# Shaping a minibinder against a carboxymuconolactone decarboxylase-like protein

The target, a carboxymuconolactone decarboxylase-like domain-containing protein, had this sequence: MTARTQLLDREVGKALSALSAAAKKGLGDPVLAELVMIRASQLNHCAFCLDMHLALARKNGEGEERLGLLAAWEEAADLYDGRERAALALTEAMTVLTEGFVPDEVYEEAAVHFDDGELAHLIGLITVINSWNRLMVSRRVPPGGYTP

The starting design was a 94-residue minibinder: NEAEDAEELVDAFADAFKNPFDSPDFDYDAFAYMFSNYMLDYLDVDAQLRVLDILVEDKKSKGFIDELIDMVEAVFSDDEEVREKLIRRLRKYL

Backbone model:
């Protein structure tokens, strides 16, 4: 499978990169950020993104059990704390958006674990990873070769 | 040995950037994504400088150095000290 022509205009690419940086820095939780980005990448079937974020999570010290069971986190809930479970639920709702939009109980549970500023950055992070997923899948960029 | 681990990490991150450079047209999409993710949580400023030095030595063009400066400005917009340090290093290659 051959990757397609790159798509980003320089100004759009700078803005997207700035959003990524702002969301990650504002959330202030790199372990959680990688879980969110991995989960979104699983749901959107972005192999490039998934490979990259799995590698980054491992560099952050994330365990193979938590990574391996993340796709089924609801049935493995004891592996994730309340803050992580709330973020994962919001990630799923915002990623598979038209299957139920964002139910009040999902949003309200996130608001228990994230103050207004943190929640805004979490939503920004979910938004930007979905944007990166769409870009990489539309270009058919294969996994590997870009991971440390 | 933490110093040796840090050097190994720098080399691994710099190697990861090599694949956007394999294209004769520079894969900006992958570069922008990788830059915004790799340069933040894993590297202190000394390691970031080292990664930039390695990248410039691998691809020494004014166009590429300008792209690096643009990304540093976007990604480190809220950290003036780090941003200025990284940009100052990159400008030495121009």
């Amino acid at each position: 499978m051959t990757a397609r022509t790159q798509l980003l205009d320089r100004e759009v690419g700078k803005a997207l990169s700035a959003l990524s940086a702002a969301a990650k820095k504002g959330l202030g939780d790199p372990v959680l950020a990688e879980l969110v980005m991995i989960r979104a990448s699983q749901l959107n079937h972005c192999a490039f993104c998934l490979d990259m974020h799995l590698a980054l999570a491992r560099k952050n010290g994330e365990g193979e059990e938590r990574l391996g069971l993340l796709a089924a986190w609801e049935e493995a809930a004891d592996l994730y704390d309340g803050r992580e479970r709330a973020a994962l639920a919001l990630t799923e709702a915002m990623t598979v958006l038209t299957e139920g939009f964002v139910p009040d109980e999902v949003y309200e549970e996130a608001a228990v674990h994230f103050d207004d500023g943190e929640l805004a950055h979490l939503i920004g992070l979910i938004t930007v990873i979905n944007s990166w997923n769409r870009l990489m899948v539309s270009r058919r960029v294969p996994p590997g070769g870009y991971t440390p | 040995n933490e110093a040796e681990d840090a050097e190994e990490l720098v080399d691994a991150f710099a190697d990861a950037f090599k694949n956007p450079f394999d294209s004769p047209d520079f894969d900006y999409d992958a570069f922008a994504y990788m830059f915004s993710n790799y340069m933040l949580d894993y590297l202190d400023v000394d390691a970031q400088l080292r990664v930039l030095d390695i990248l410039v030595e691998d691809k020494k063009s004014k166009g590429f150095i300008d792209e690096l400066i643009d990304m540093v400005e976007a990604v480190f917009s809220d950290d003036e000290e780090v941003r200025e340090k990284l940009i100052r290093r990159l400008r030495k290659y121009l």

The site was largely helical. It included a mostly hydrophobic patch around the target's Phe48, Met52, Leu56, Trp132 and Met136, basic residues such as Arg10, Lys24 and Arg139, and a tail carrying Tyr146 and Pro148. The binder met it with helices 1, 2 and 4 and nearby loops.

All structures and binding effects here were model predictions, and experiments might show otherwise. Each round changed the binder and compared the variant with the incumbent, the best design up to then.

## Round 1: Tyr33Gln

Checked in silico, Tyr33Gln looked like a large downgrade. On helix 2, Tyr33 had nestled among the target's Phe48, Cys49, Met52, His53, Trp132 and Met136, hydrogen bonding to His53. Glutamine reached only Met52 and Trp132. A smaller, flexible polar side chain probably filled this pocket poorly, and the starting design stayed.

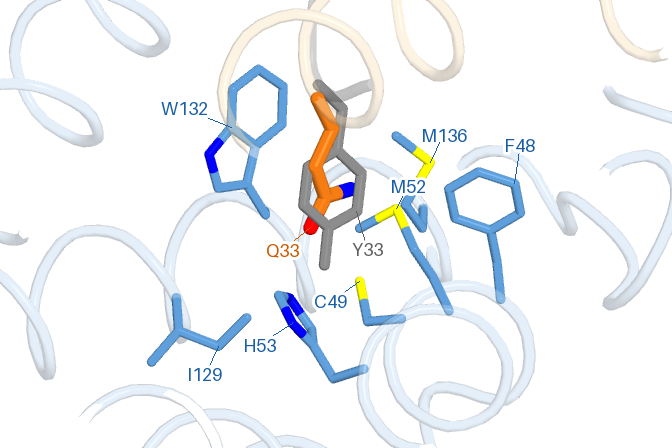
Tyr33Gln near the target's Met52, His53 and Trp132, with the old side chain gray, the new one orange and target residues blue. Only one of the repeated predictions is pictured each time, with dashes for its possible hydrogen bonds; some don't hold up in repeat predictions, and the text doesn't count them.

## Round 2: Tyr33Phe, Met71Gln and Val75Ile

The predicted effect of Tyr33Phe, Met71Gln and Val75Ile on binding was strongly detrimental. Phe33 kept most of the pocket contacts but, lacking a hydroxyl, lost the target's His53. On helix 4, Gln71 traded contact with the target's Lys14 for a hydrogen bond to Ser17, while Ile75 kept valine's partners. The missing hydroxyl was a plausible cause, though it was not tested alone. The trio was dropped.

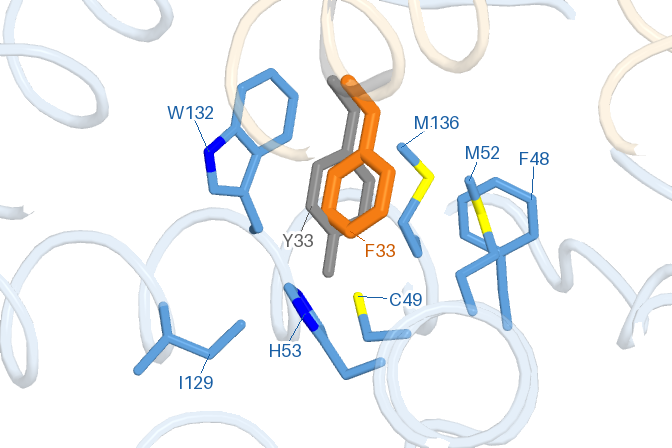
Tyr33Phe among the target's Phe48, Met52, His53 and Trp132.

## Round 3: Phe26Tyr, Ser36Met and Tyr42Leu

Relative to the incumbent, Phe26Tyr, Ser36Met and Tyr42Leu made the modelled interaction much weaker. In the loop after helix 2, Tyr42 had hydrogen bonded to the target's Glu34 and the Leu56 backbone, and leaned on Lys59 and Asn60. Leucine held none of these. Tyr26, in another loop, lost a backbone hydrogen bond to the target's Gln6, while Met36 on helix 2 added contact with Ser20. Losing Tyr42 seemed the likeliest cost, and all three changes were discarded.

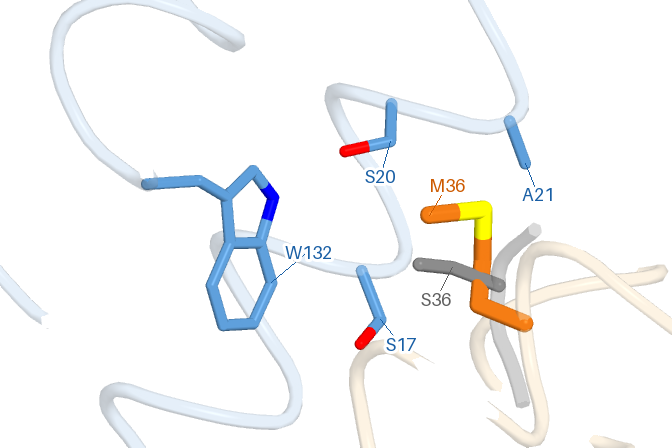
Ser36Met beside the target's Ser17, Ser20, Ala21 and Trp132.

## Round 4: Ala32Glu, Tyr33Arg and Asn37Lys

In simulations, the Ala32Glu, Tyr33Arg and Asn37Lys variant was predicted to bind far less favorably than the incumbent. It could not be placed reliably, so its contacts were unknown. The original helix 2 residues had met the target's Ser17, the pocket and Met52, respectively. Introducing three charges along this rather hydrophobic surface probably cost too much desolvation. The incumbent stood.

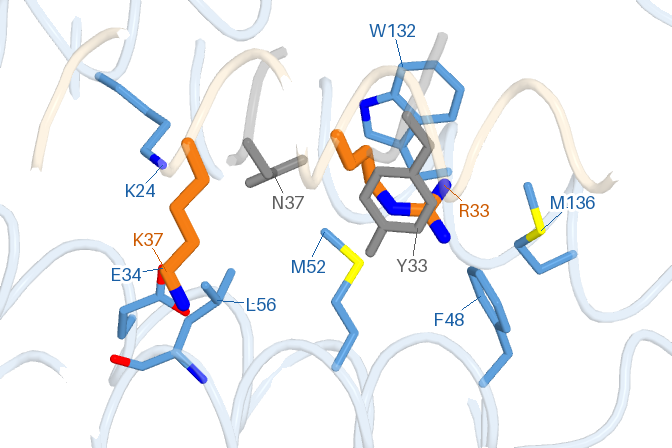
Tyr33Arg and Asn37Lys, laid onto the earlier design's pose, near the target's Lys24, Met52 and Trp132.

## Round 5: Pro20Leu, Leu40Phe and Asp41Glu

In the Pro20Leu, Leu40Phe and Asp41Glu variant, the predicted interaction was greatly strengthened. On helix 1, Pro20 had made no lasting contact, whereas leucine rested on the target's Tyr146. In the loop after helix 2, Phe40 kept the target's Ala21 and Lys25 and added Lys24. Glu41 still touched Lys24, although aspartate's salt bridge and its contact with the target's Pro30 disappeared.

Lysine's long hydrocarbon stem can support an aromatic ring, and leucine suits a helix better than proline does. Either could have helped, but no change was isolated. All three entered the new incumbent.

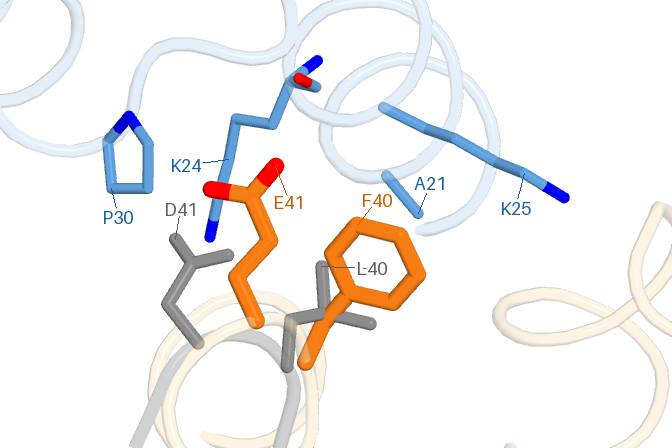
Leu40Phe and Asp41Glu beside the target's Ala21, Lys24, Lys25 and Pro30.

## Round 6: Leu9Ile, Asn37Leu and Tyr38Leu

If Leu9Ile, Asn37Leu and Tyr38Leu went ahead, the incumbent was expected to remain the better binder by far. Ile9 on helix 1 lost the target's Lys59. On helix 2, Leu37 shifted from the target's Met52 and Leu56 to Ser20 and Met37. Leu38 kept Met52 and Leu56 but gave up Pro148 and the hydrogen bond to the Tyr146 backbone. Tyrosine had apparently tied the patch to the target's tail, which leucine could not do. The set was rejected.

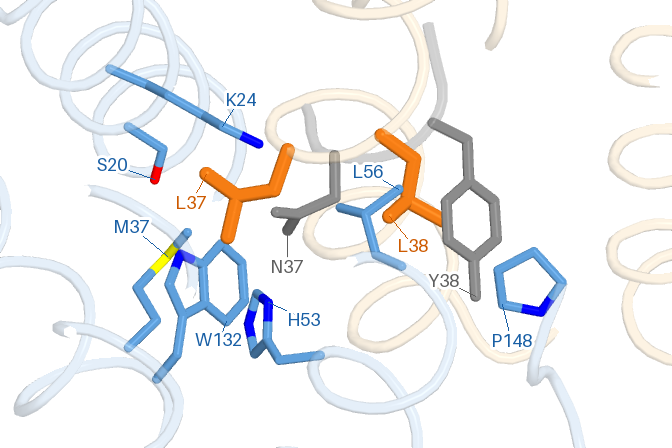
Asn37Leu and Tyr38Leu near the target's Lys24, Met37, Leu56 and Pro148.

## Round 7: Met71Glu

Met71Glu, checked computationally, looked like a downgrade. Met71 on helix 4 had only grazed the target's Lys14 and Ser17. Glutamate hydrogen bonded to Ser17, as glutamine had in round 2, but formed no salt bridge with Lys14. The new bond perhaps failed to repay the water stripped from a polar group. Methionine stayed.

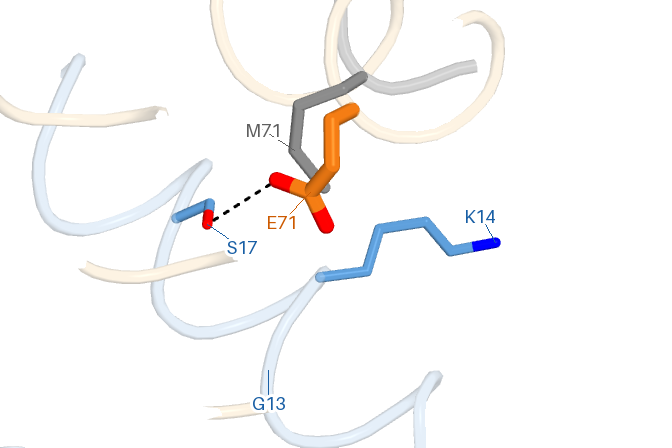
Met71Glu beside the target's Gly13, Lys14 and Ser17.

## Round 8: Glu67Phe

The computed effect of Glu67Phe on binding was detrimental. Glu67 on helix 4 had formed a salt bridge with the target's Arg10. Phenylalanine still lay against the arginine, but the ring apparently could not replace the charge pairing. Glutamate was kept.

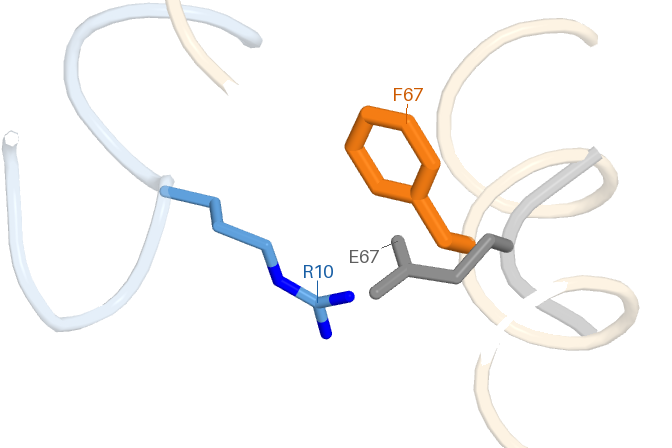
Glu67Phe next to the target's Arg10.

## Round 9: Ala16Met, Asp27Arg and Tyr42Lys

Ala16Met, Asp27Arg and Tyr42Lys made the predicted interaction much weaker than the incumbent's. No trustworthy arrangement emerged, so only the old contacts offered clues. Ala16 on helix 1 had sat against the target's Tyr146, where methionine might not fit. The loop residue Asp27 had paired with the target's Arg139, which arginine would repel, and lysine removed the Tyr42 ring and hydroxyl. None was carried forward.

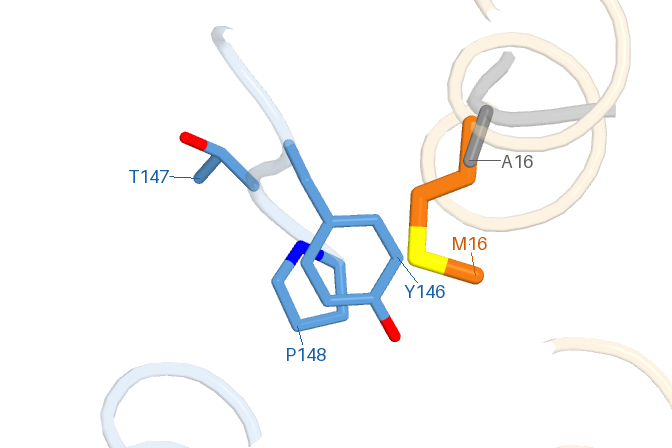
Ala16Met beside the target's Tyr146, Thr147 and Pro148.

## Round 10: Glu2Ile, Glu4Asp and Phe13Trp

Simulated with the target, the Glu2Ile, Glu4Asp and Phe13Trp variant was predicted to bind less favorably than the incumbent. Position 2 was marginal before and after. In the same opening loop, Glu4 had held the target's Lys59 through a salt bridge and a backbone hydrogen bond, both lost with the shorter aspartate. On helix 1, Phe13 had contacted the target's Leu56 and Pro148, whereas tryptophan merely brushed Leu56. Reach and shape probably mattered even within a chemical class. The incumbent remained.

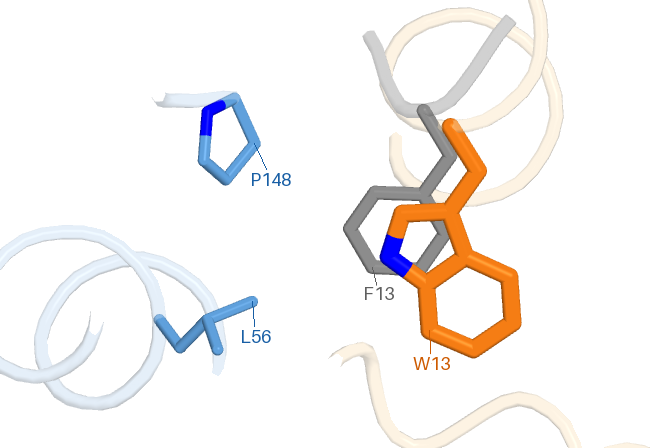
Phe13Trp near the target's Leu56 and Pro148.

## Round 11: Asp29Ser

In the Asp29Ser variant, the modelled interaction was weakened. Early in helix 2, Asp29 had formed a salt bridge with the target's Arg139, hydrogen bonded to the Leu7 and Leu8 backbone, and touched Leu135. Serine hydrogen bonded to Gln6 and Arg139 and still touched Leu8, but lost the salt bridge and Leu135. It was probably too short and lacked a useful charge, so it was dropped.

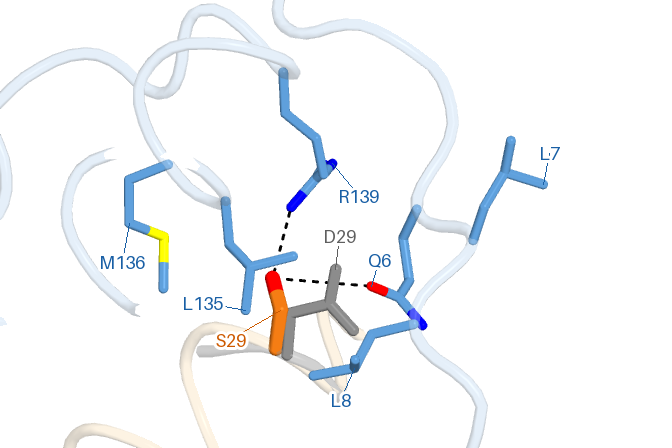
Asp29Ser among the target's Gln6, Leu8, Leu135 and Arg139.

## Round 12: Ser36Asp

Had Ser36Asp gone ahead, the incumbent was predicted to remain much the better binder. Ser36 on helix 2 had sat against the target's Ser17, with its backbone hydrogen bonded to Lys24. The variant found no dependable binding position. The spot may have been too enclosed for a carboxylate, despite the nearby lysine. Serine stayed.

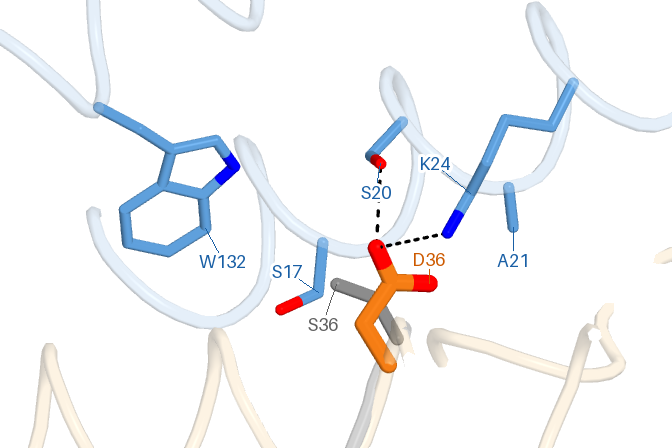
Ser36Asp near the target's Ser17, Ser20, Lys24 and Trp132.

## Round 13: Val75Thr

An in silico check marked Val75Thr as a downgrade. Val75 on helix 4 had rested on the target's Ser17 and Ala21. Threonine, similar in shape, hydrogen bonded to Ser17 but lost Ala21. As at position 71, nonpolar contact seemed worth more than a bond to this serine, and valine was retained.

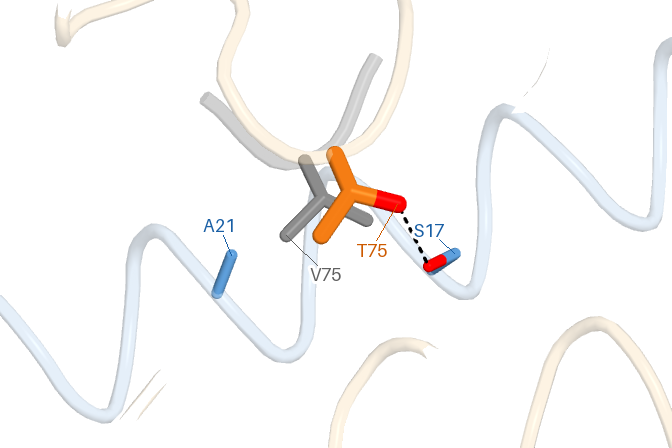
Val75Thr beside the target's Ser17 and Ala21.

## Round 14: Glu4Lys, Phe13Met and Ala16Leu

The effect of Glu4Lys, Phe13Met and Ala16Leu on predicted binding was severely detrimental. The complex was too uncertain to reveal new contacts. Lys4 would replace attraction to the target's Lys59 with repulsion, Met13 removed the ring touching Leu56 and Pro148, and Leu16 might crowd Tyr146. These possible causes could not be separated, and the set was discarded.

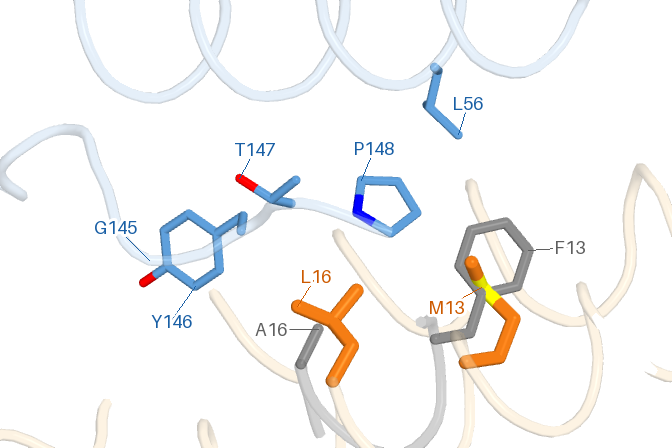
Ala16Leu and Phe13Met near the target's Leu56, Tyr146 and Pro148.

## Round 15: Asp29Glu

Relative to the incumbent, Asp29Glu made the computed interaction stronger. Glutamate kept the salt bridge with the target's Arg139 and the contacts with Leu8 and Leu135. It gave up the hydrogen bonds to the Leu7 and Leu8 backbone, but bonded to Gln6 through its own backbone and reached Met136. Together with round 11, this suggested that the position rewarded both negative charge and length. The change was kept.

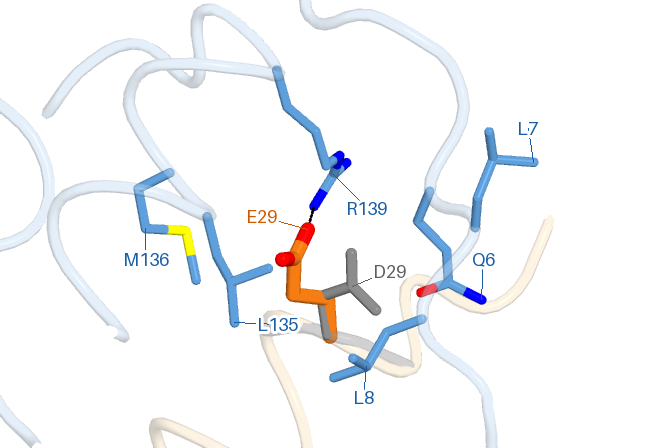
Asp29Glu among the target's Gln6, Leu135, Met136 and Arg139.

## The final design

The best design carried Pro20Leu, Asp29Glu, Leu40Phe and Asp41Glu. It had a confidently modelled interface and was predicted to bind far better than the start.

Its sequence was: NEAEDAEELVDAFADAFKNLFDSPDFDYEAFAYMFSNYMFEYLDVDAQLRVLDILVEDKKSKGFIDELIDMVEAVFSDDEEVREKLIRRLRKYL

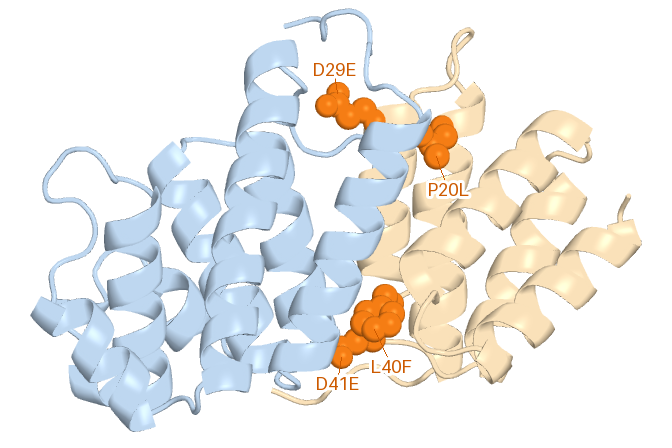
The whole final complex, with the target pale blue, the binder pale orange and side chains that differed from the start as orange spheres.

## What this target wanted

The predictions favored an aromatic core on and just after helix 2. The binder's Tyr33 filled the pocket and bonded to the target's His53. Its Tyr38 and Tyr42 likewise combined ring contacts with hydrogen bonds, although these two were changed only in groups.

Around that core, the predictions favored acidic binder residues facing basic target residues: Glu29 at Arg139 and Glu67 at Arg10, with less direct evidence for Asp27 at Arg139 and Glu4 at Lys59. They also favored nonpolar side chains at binder positions 71 and 75, and Leu20, Phe40 and Glu41 as a set.

The changes to avoid were removing the ring at binder position 33, putting aspartate at 36, neutralizing the acids at 29 or 67, and trading helix 4's nonpolar contacts for hydrogen bonds to the target's Ser17. Enlarging the binder's Ala16, replacing its Phe13 and reversing its charges were also suspect, though each was tried only alongside other changes.